The binder, a nanobody (VHH), covers a largely hydrophobic patch on TssJ, a type VI secretion system lipoprotein from Elioraea. The patch brings together short helices, loops and strands, with charged side chains around its rim. All structures and outcomes described here come from computer predictions, and none has been measured in the laboratory.

Target sequence: MTARREAAPGRRLVLASLGAALVAAAGQPPPPVVDLTVQIGPNVNPGVDGRPLPVAVKLYLLTAAGRFQAADVFALIEREAATLGAELIASEQIVFEPGQTRQITREADGRTRFLGAAVLFRDIDRAQWKSIAPVASTGVTRLRLTADRLESALNPA

Starting nanobody: QVQLVESGGGLVRTGGSLRLSCAASGSIYLILRMKWYRQAPGLQREWIATIRYNGSTTYASSVEGRFTGSRENEETVYLYLNNLEPEDTAVYYCEVFDGFSGKSYWGQGTQVTVSS

Residues are numbered sequentially along each chain, not by an antibody scheme, and all substitutions are in the binder.

In the starting model, CDR1 places I28 against target L53 and P54, L30 against target L120 and I124, and L32 against target V73 and I77. Binder R33 reaches target F74 and E78. In CDR2, R52 and Y53 also meet target F74. In CDR3, F97 lies against target I77 and E78, F100 covers the stretch around target V55 and V95, and the backbone hydrogen-bonds to target Q93.

## Variant 1: positions 33 and 54

With R33→K and N54→T, predicted binding is much weaker than for the starting design. In CDR1, R33 lies against target F74 and forms a salt bridge with target E78, while N54 in CDR2 only grazes target D72. The variant cannot be placed reliably on the target. Lysine keeps the positive charge, so charge alone does not preserve the interface, though either substitution could be responsible.

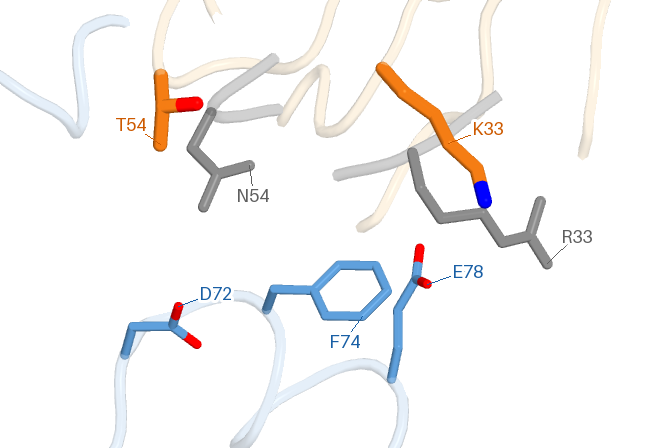
R33→K and N54→T near target D72, F74 and E78, with old side chains in gray, new ones in orange and target residues in blue. Here and below, any dashes link polar atoms that lie close in one sampled model; a bond that most other predictions lack is treated as absent in the text.

## Variant 2: position 30

L30→D sharply reduces predicted binding. The CDR1 leucine rests against target L120 and I124, and with aspartate no convincing arrangement of the complex emerges. A short, charged side chain probably pays a high price for giving up water beside these nonpolar residues.

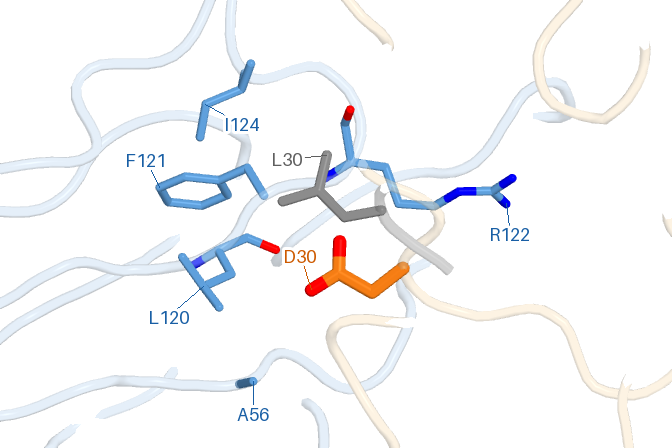
L30→D beside target L120, F121, R122 and I124.

## Variant 3: positions 32 and 53

L32→F together with Y53→W gives far weaker predicted binding. L32 in CDR1 touches target V73 and I77. Y53 in CDR2 contacts target V73, F74 and I124 and hydrogen-bonds to target D72. Both replacements are bulkier, and the variant's placement is uncertain. Crowding around target V73 is plausible, but the two effects cannot be separated.

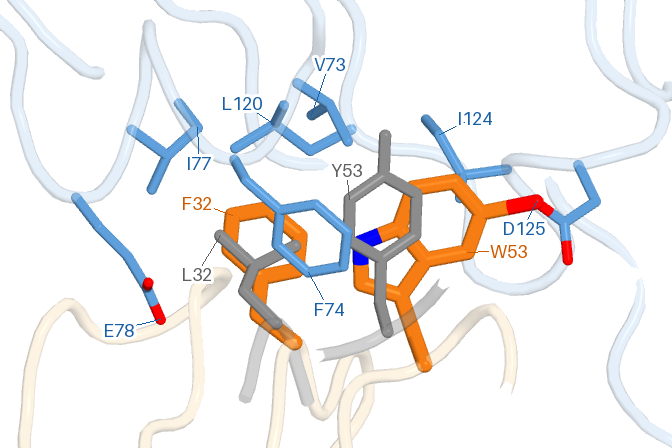
L32→F and Y53→W among target V73, F74, I77 and I124.

## Variant 4: position 33

Predicted binding is improved by R33→S. Serine keeps the contact with target F74 and replaces arginine's salt bridge to target E78 with a hydrogen bond. Binder K35 now forms a salt bridge with that glutamate, so the smaller side chain may be making room for a neighbor to supply the charge. This becomes the best design so far.

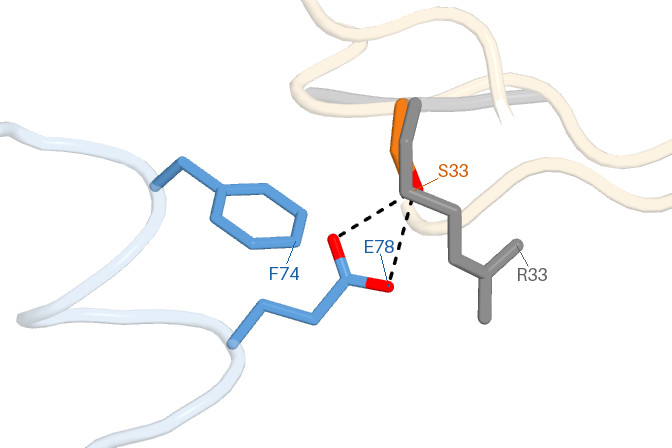
R33→S next to target F74 and E78.

## Variant 5: positions 54 and 56

Adding N54→D and S56→A, both in CDR2, makes predicted binding stronger. Position 56 has no consistent target contact before or after, and D54 brings a negative charge close to target D72, which would normally be unfavorable. Nearby, however, binder R52 gains a salt bridge to target D72 as Y53 loses its hydrogen bond and contact there. Binder L32 also reaches target F74. This rearrangement may outweigh the repulsion, and both substitutions are carried forward without either earning sole credit.

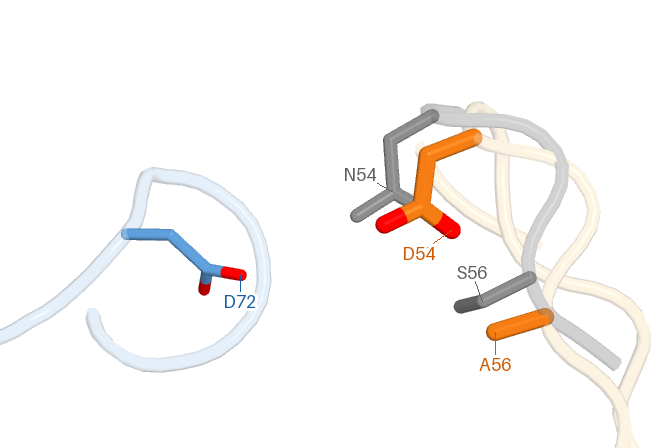
N54→D and S56→A, shown with target D72.

## Variant 6: positions 32 and 50

The pair L32→E and T50→N leaves predicted binding much weaker than in the best design so far. L32 nestles among target V73, F74 and I77, whereas T50 in CDR2 makes no lasting contact. No dependable model of the complex results. Burying a charge in that hydrophobic cluster is the likelier cause, although it is not tested alone.

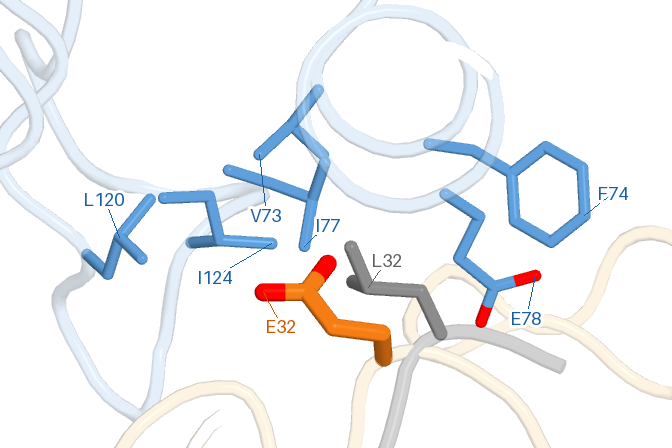
L32→E facing target V73, F74 and I77.

## Variant 7: position 97

F97→W reduces predicted binding. Tryptophan meets target I77 and E78 just as the CDR3 phenylalanine does, and binder L32 gains a contact with target E78. Farther away, binder I28 loses target L53 and P54. The larger ring may nudge the binder enough to lift that edge of CDR1.

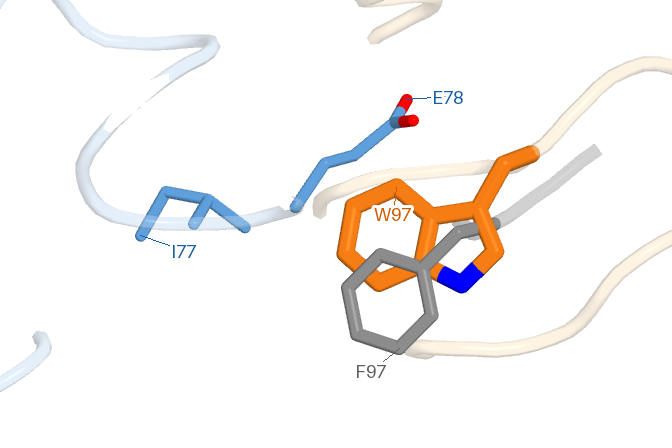
F97→W against target I77 and E78.

## Variant 8: positions 100 and 101

Predicted binding is weaker with F100→T and S101→G in CDR3. F100 spreads over target P54, V55 and V95. Threonine keeps the backbone hydrogen bond to target Q93, but its side chain reaches only target A56, and binder I28 loses target L53 and P54. Position 101 has no regular contact in either form. Lost hydrophobic coverage probably matters, though glycine may also loosen the loop.

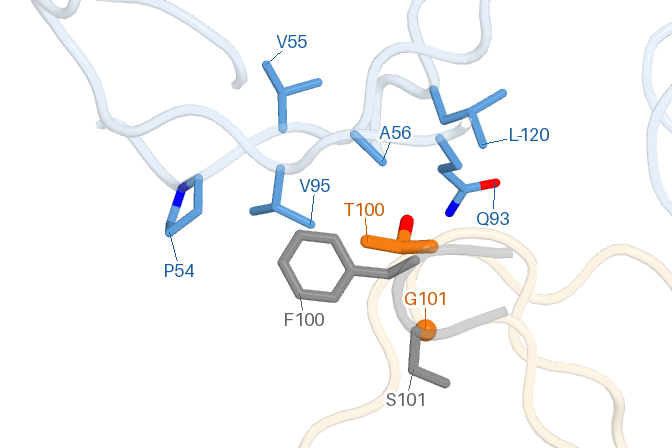
F100→T and S101→G near target P54, V55, A56, Q93 and V95.

## Variant 9: positions 32 and 99

Combining L32→M with G99→S causes a large drop in predicted binding. Methionine retains target V73, F74 and I77 and adds target E78. In CDR3, serine loses glycine's backbone hydrogen bond to target Q93 and only brushes that residue and target I77.

The binder shifts, bringing its Y29 to target V95 and its E75 into a salt bridge with target R122. Binder S33 and K35 lose their bonds to target E78, and S33 leaves target F74. The new contacts apparently do not compensate, and either substitution could drive the movement.

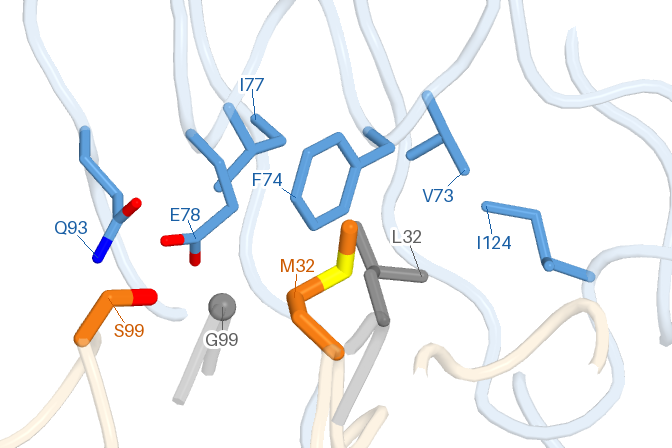
L32→M and G99→S with target V73, F74, I77, E78 and Q93.

## Variant 10: position 102

G102→A strengthens predicted binding. This CDR3 position makes only glancing contact with target Q93 as either residue, so the contacts do not explain the gain. Alanine allows fewer backbone conformations than glycine and may steady the loop. The substitution joins the best design so far.

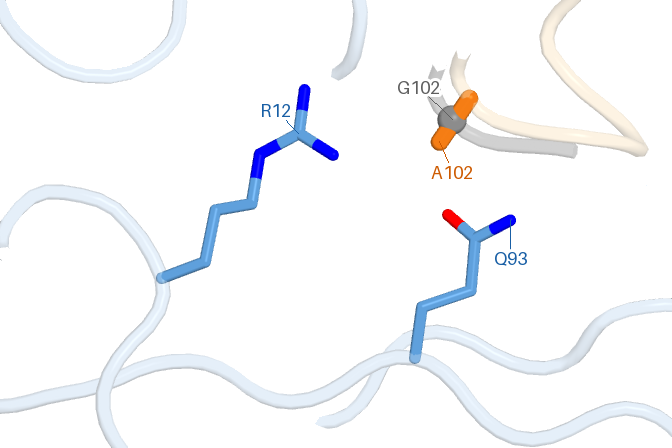
G102→A, shown with target R12 and Q93.

## Variant 11: positions 28 and 52

With I28→V and R52→E, predicted binding is greatly reduced. I28 in CDR1 contacts target L53 and P54, while R52 in CDR2 pairs with target D72 and lies along target F74. The variant finds no reliable position on the target. Valine has less reach, but the charge reversal looks more damaging, since it would put glutamate near both target D72 and binder D54. The next variant changes position 52 alone.

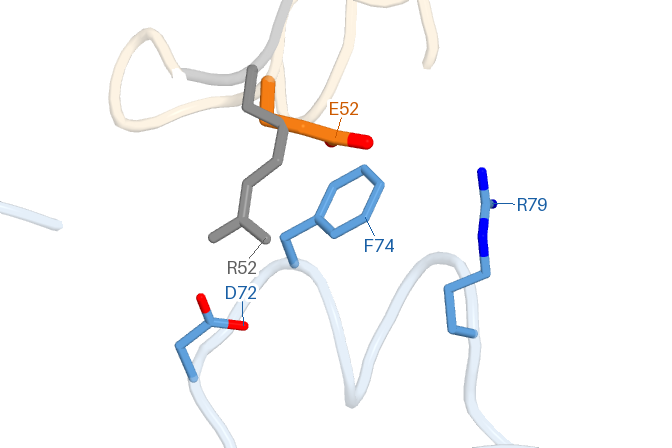
R52→E near target D72, F74 and R79, with the variant laid onto the earlier design's pose.

## Variant 12: position 52

R52→Y yields much weaker predicted binding. Tyrosine preserves the contact with target F74 but cannot form the salt bridge to target D72. This single substitution suggests that covering the ring is not enough, and that arginine's positive charge matters beside the target aspartate.

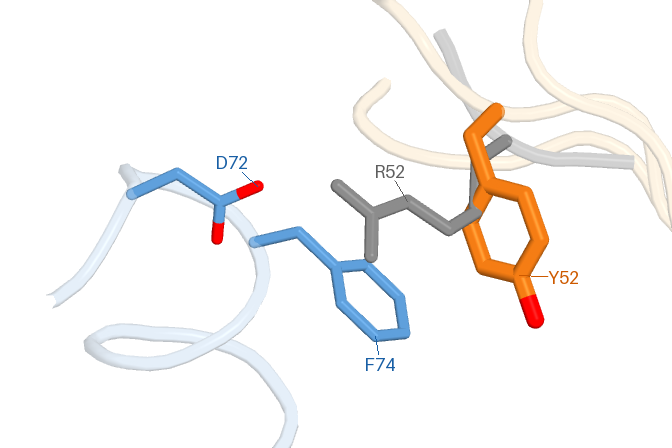
R52→Y beside target D72 and F74.

## Variant 13: positions 97 and 100

Predicted binding falls steeply with F97→E and F100→L. Glutamate gives up the ring's contacts with target I77 and E78 and puts a like charge near the latter. Leucine meets target Q93 and L120 instead of P54, V55 and V95, and its backbone hydrogen bond is gone.

The binder moves, gaining a backbone hydrogen bond from its I28 to target R122 and a salt bridge from its R71 to target D123. Meanwhile, binder I28 leaves target P54, and S33 leaves target F74 and E78. Repulsion and lost aromatic contact could both contribute.

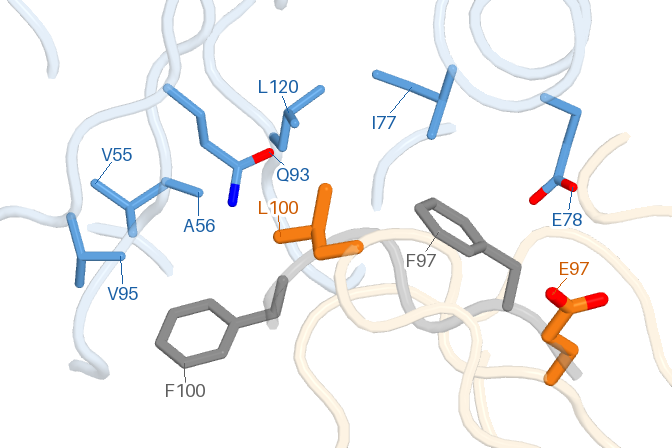
F97→E and F100→L among target V55, I77, E78, Q93, V95 and L120.

## Variant 14: positions 99 and 102

G99→Q and A102→T together weaken predicted binding considerably. Glutamine keeps the backbone hydrogen bond to target Q93, touches target I77 and hydrogen-bonds to target E78, while T102 has no stable contact. However, binder F97 loses target I77 and E78, and F100 loses its backbone bond to target Q93. The long glutamine may displace its CDR3 neighbors, although threonine could also alter the loop.

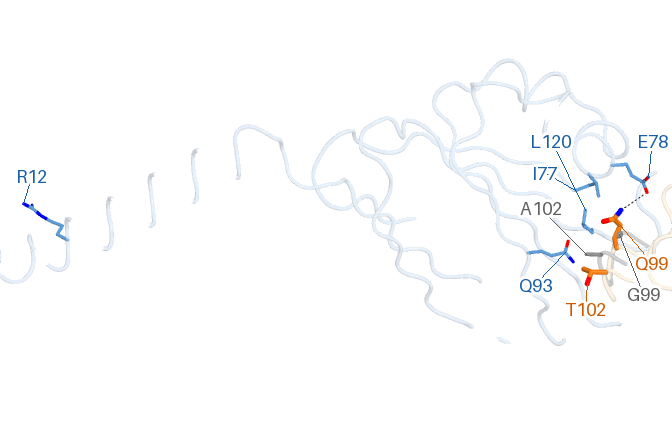
G99→Q and A102→T near target I77, E78 and Q93.

## Variant 15: position 30

For L30→Y, predicted binding is far weaker. Leucine here contacts target L120 and R122, and tyrosine keeps both while adding target I124. Elsewhere in CDR1, Y29 gains target L53, but I28 loses target P54 and L32 loses target F74. The ring seems too large to fit without disturbing the rest of the loop.

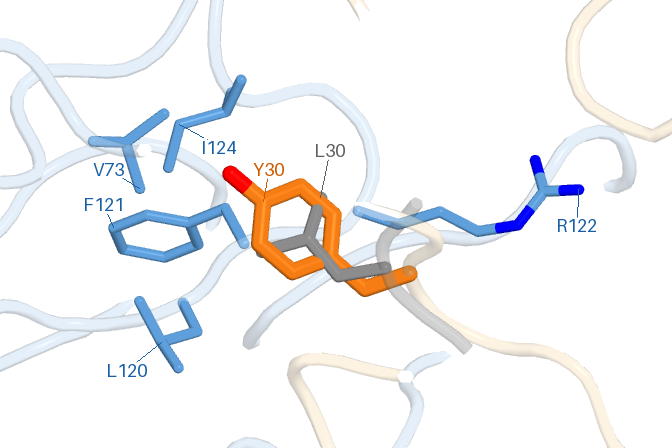
L30→Y against target L120, R122 and I124.

## Variant 16: positions 97 and 99

F97→L with G99→A improves predicted binding. Leucine stays against target E78 but no longer reaches target I77, and alanine keeps the backbone hydrogen bond to target Q93. No new contact accounts for the gain. A smaller residue at 97 and a stiffer backbone at 99 may let CDR3 settle more comfortably, but neither is tested separately. Both enter the best design so far.

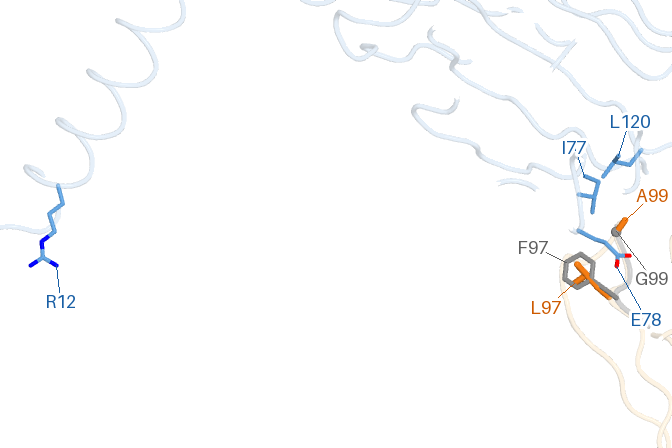
F97→L and G99→A, shown with target I77, E78 and L120.

## Variant 17: positions 30 and 52

L30→T and R52→I reduce predicted binding. In the best design so far, L30 touches target L120, R122 and I124. Threonine keeps only L120, adding a hydrogen bond to its backbone. Isoleucine maintains the contact with target F74 but loses the salt bridge to target D72. Both losses probably count, and the new hydrogen bond does not appear to offset them.

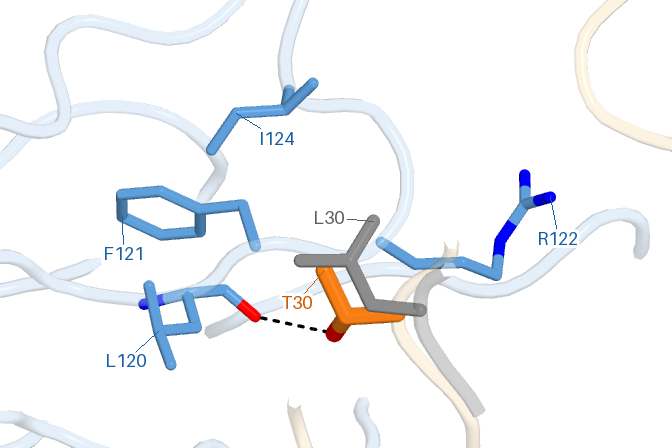
L30→T beside target L120, F121, R122 and I124.

## The resulting design

The best design overall is variant 16, which carries R33→S, N54→D, S56→A, F97→L, G99→A and G102→A. Its predicted binding is much stronger than that of the starting nanobody, and its interface is modelled with confidence.

Final sequence: QVQLVESGGGLVRTGGSLRLSCAASGSIYLILSMKWYRQAPGLQREWIATIRYDGATTYASSVEGRFTGSRENEETVYLYLNNLEPEDTAVYYCEVLDAFSAKSYWGQGTQVTVSS

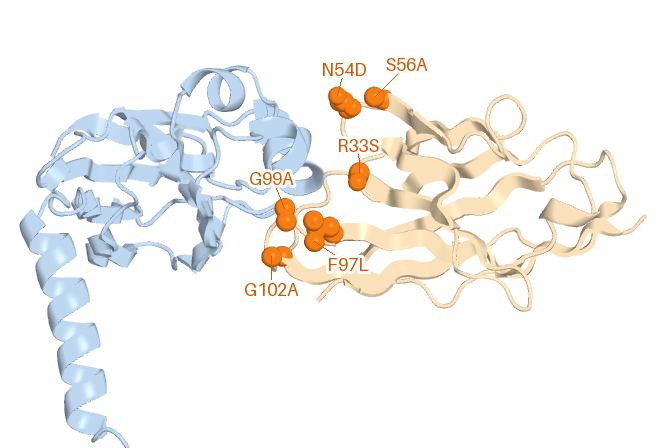
The whole final complex, with the target in pale blue, the binder in pale orange and side chains that differ from the start as orange spheres.

## What this target wants from a binder

The predictions favor medium-sized aliphatic side chains in CDR1: I28 against target L53 and P54, L30 against target L120 and I124, and L32 among target V73, F74 and I77. Aromatics remain at Y53, over target V73, F74, I124 and D125, and at F100, over target P54, V55 and V95. Of these positions, only 30 is tested alone, and leucine beats both aspartate and tyrosine there.

The acidic rim favors well-placed partners: R52 for target D72, and a small polar S33 alongside K35 for target E78. In CDR3, the best-performing combination has leucine at 97 and alanine at 99 and 102, with the backbone at 99 and 100 hydrogen-bonded to target Q93.

The predictions argue against acidic residues on the hydrophobic patch, large rings at 30, tryptophan at 97 and removal of the positive charge at 52. They also disfavor substitutions that win a local contact while pulling neighboring residues off the target.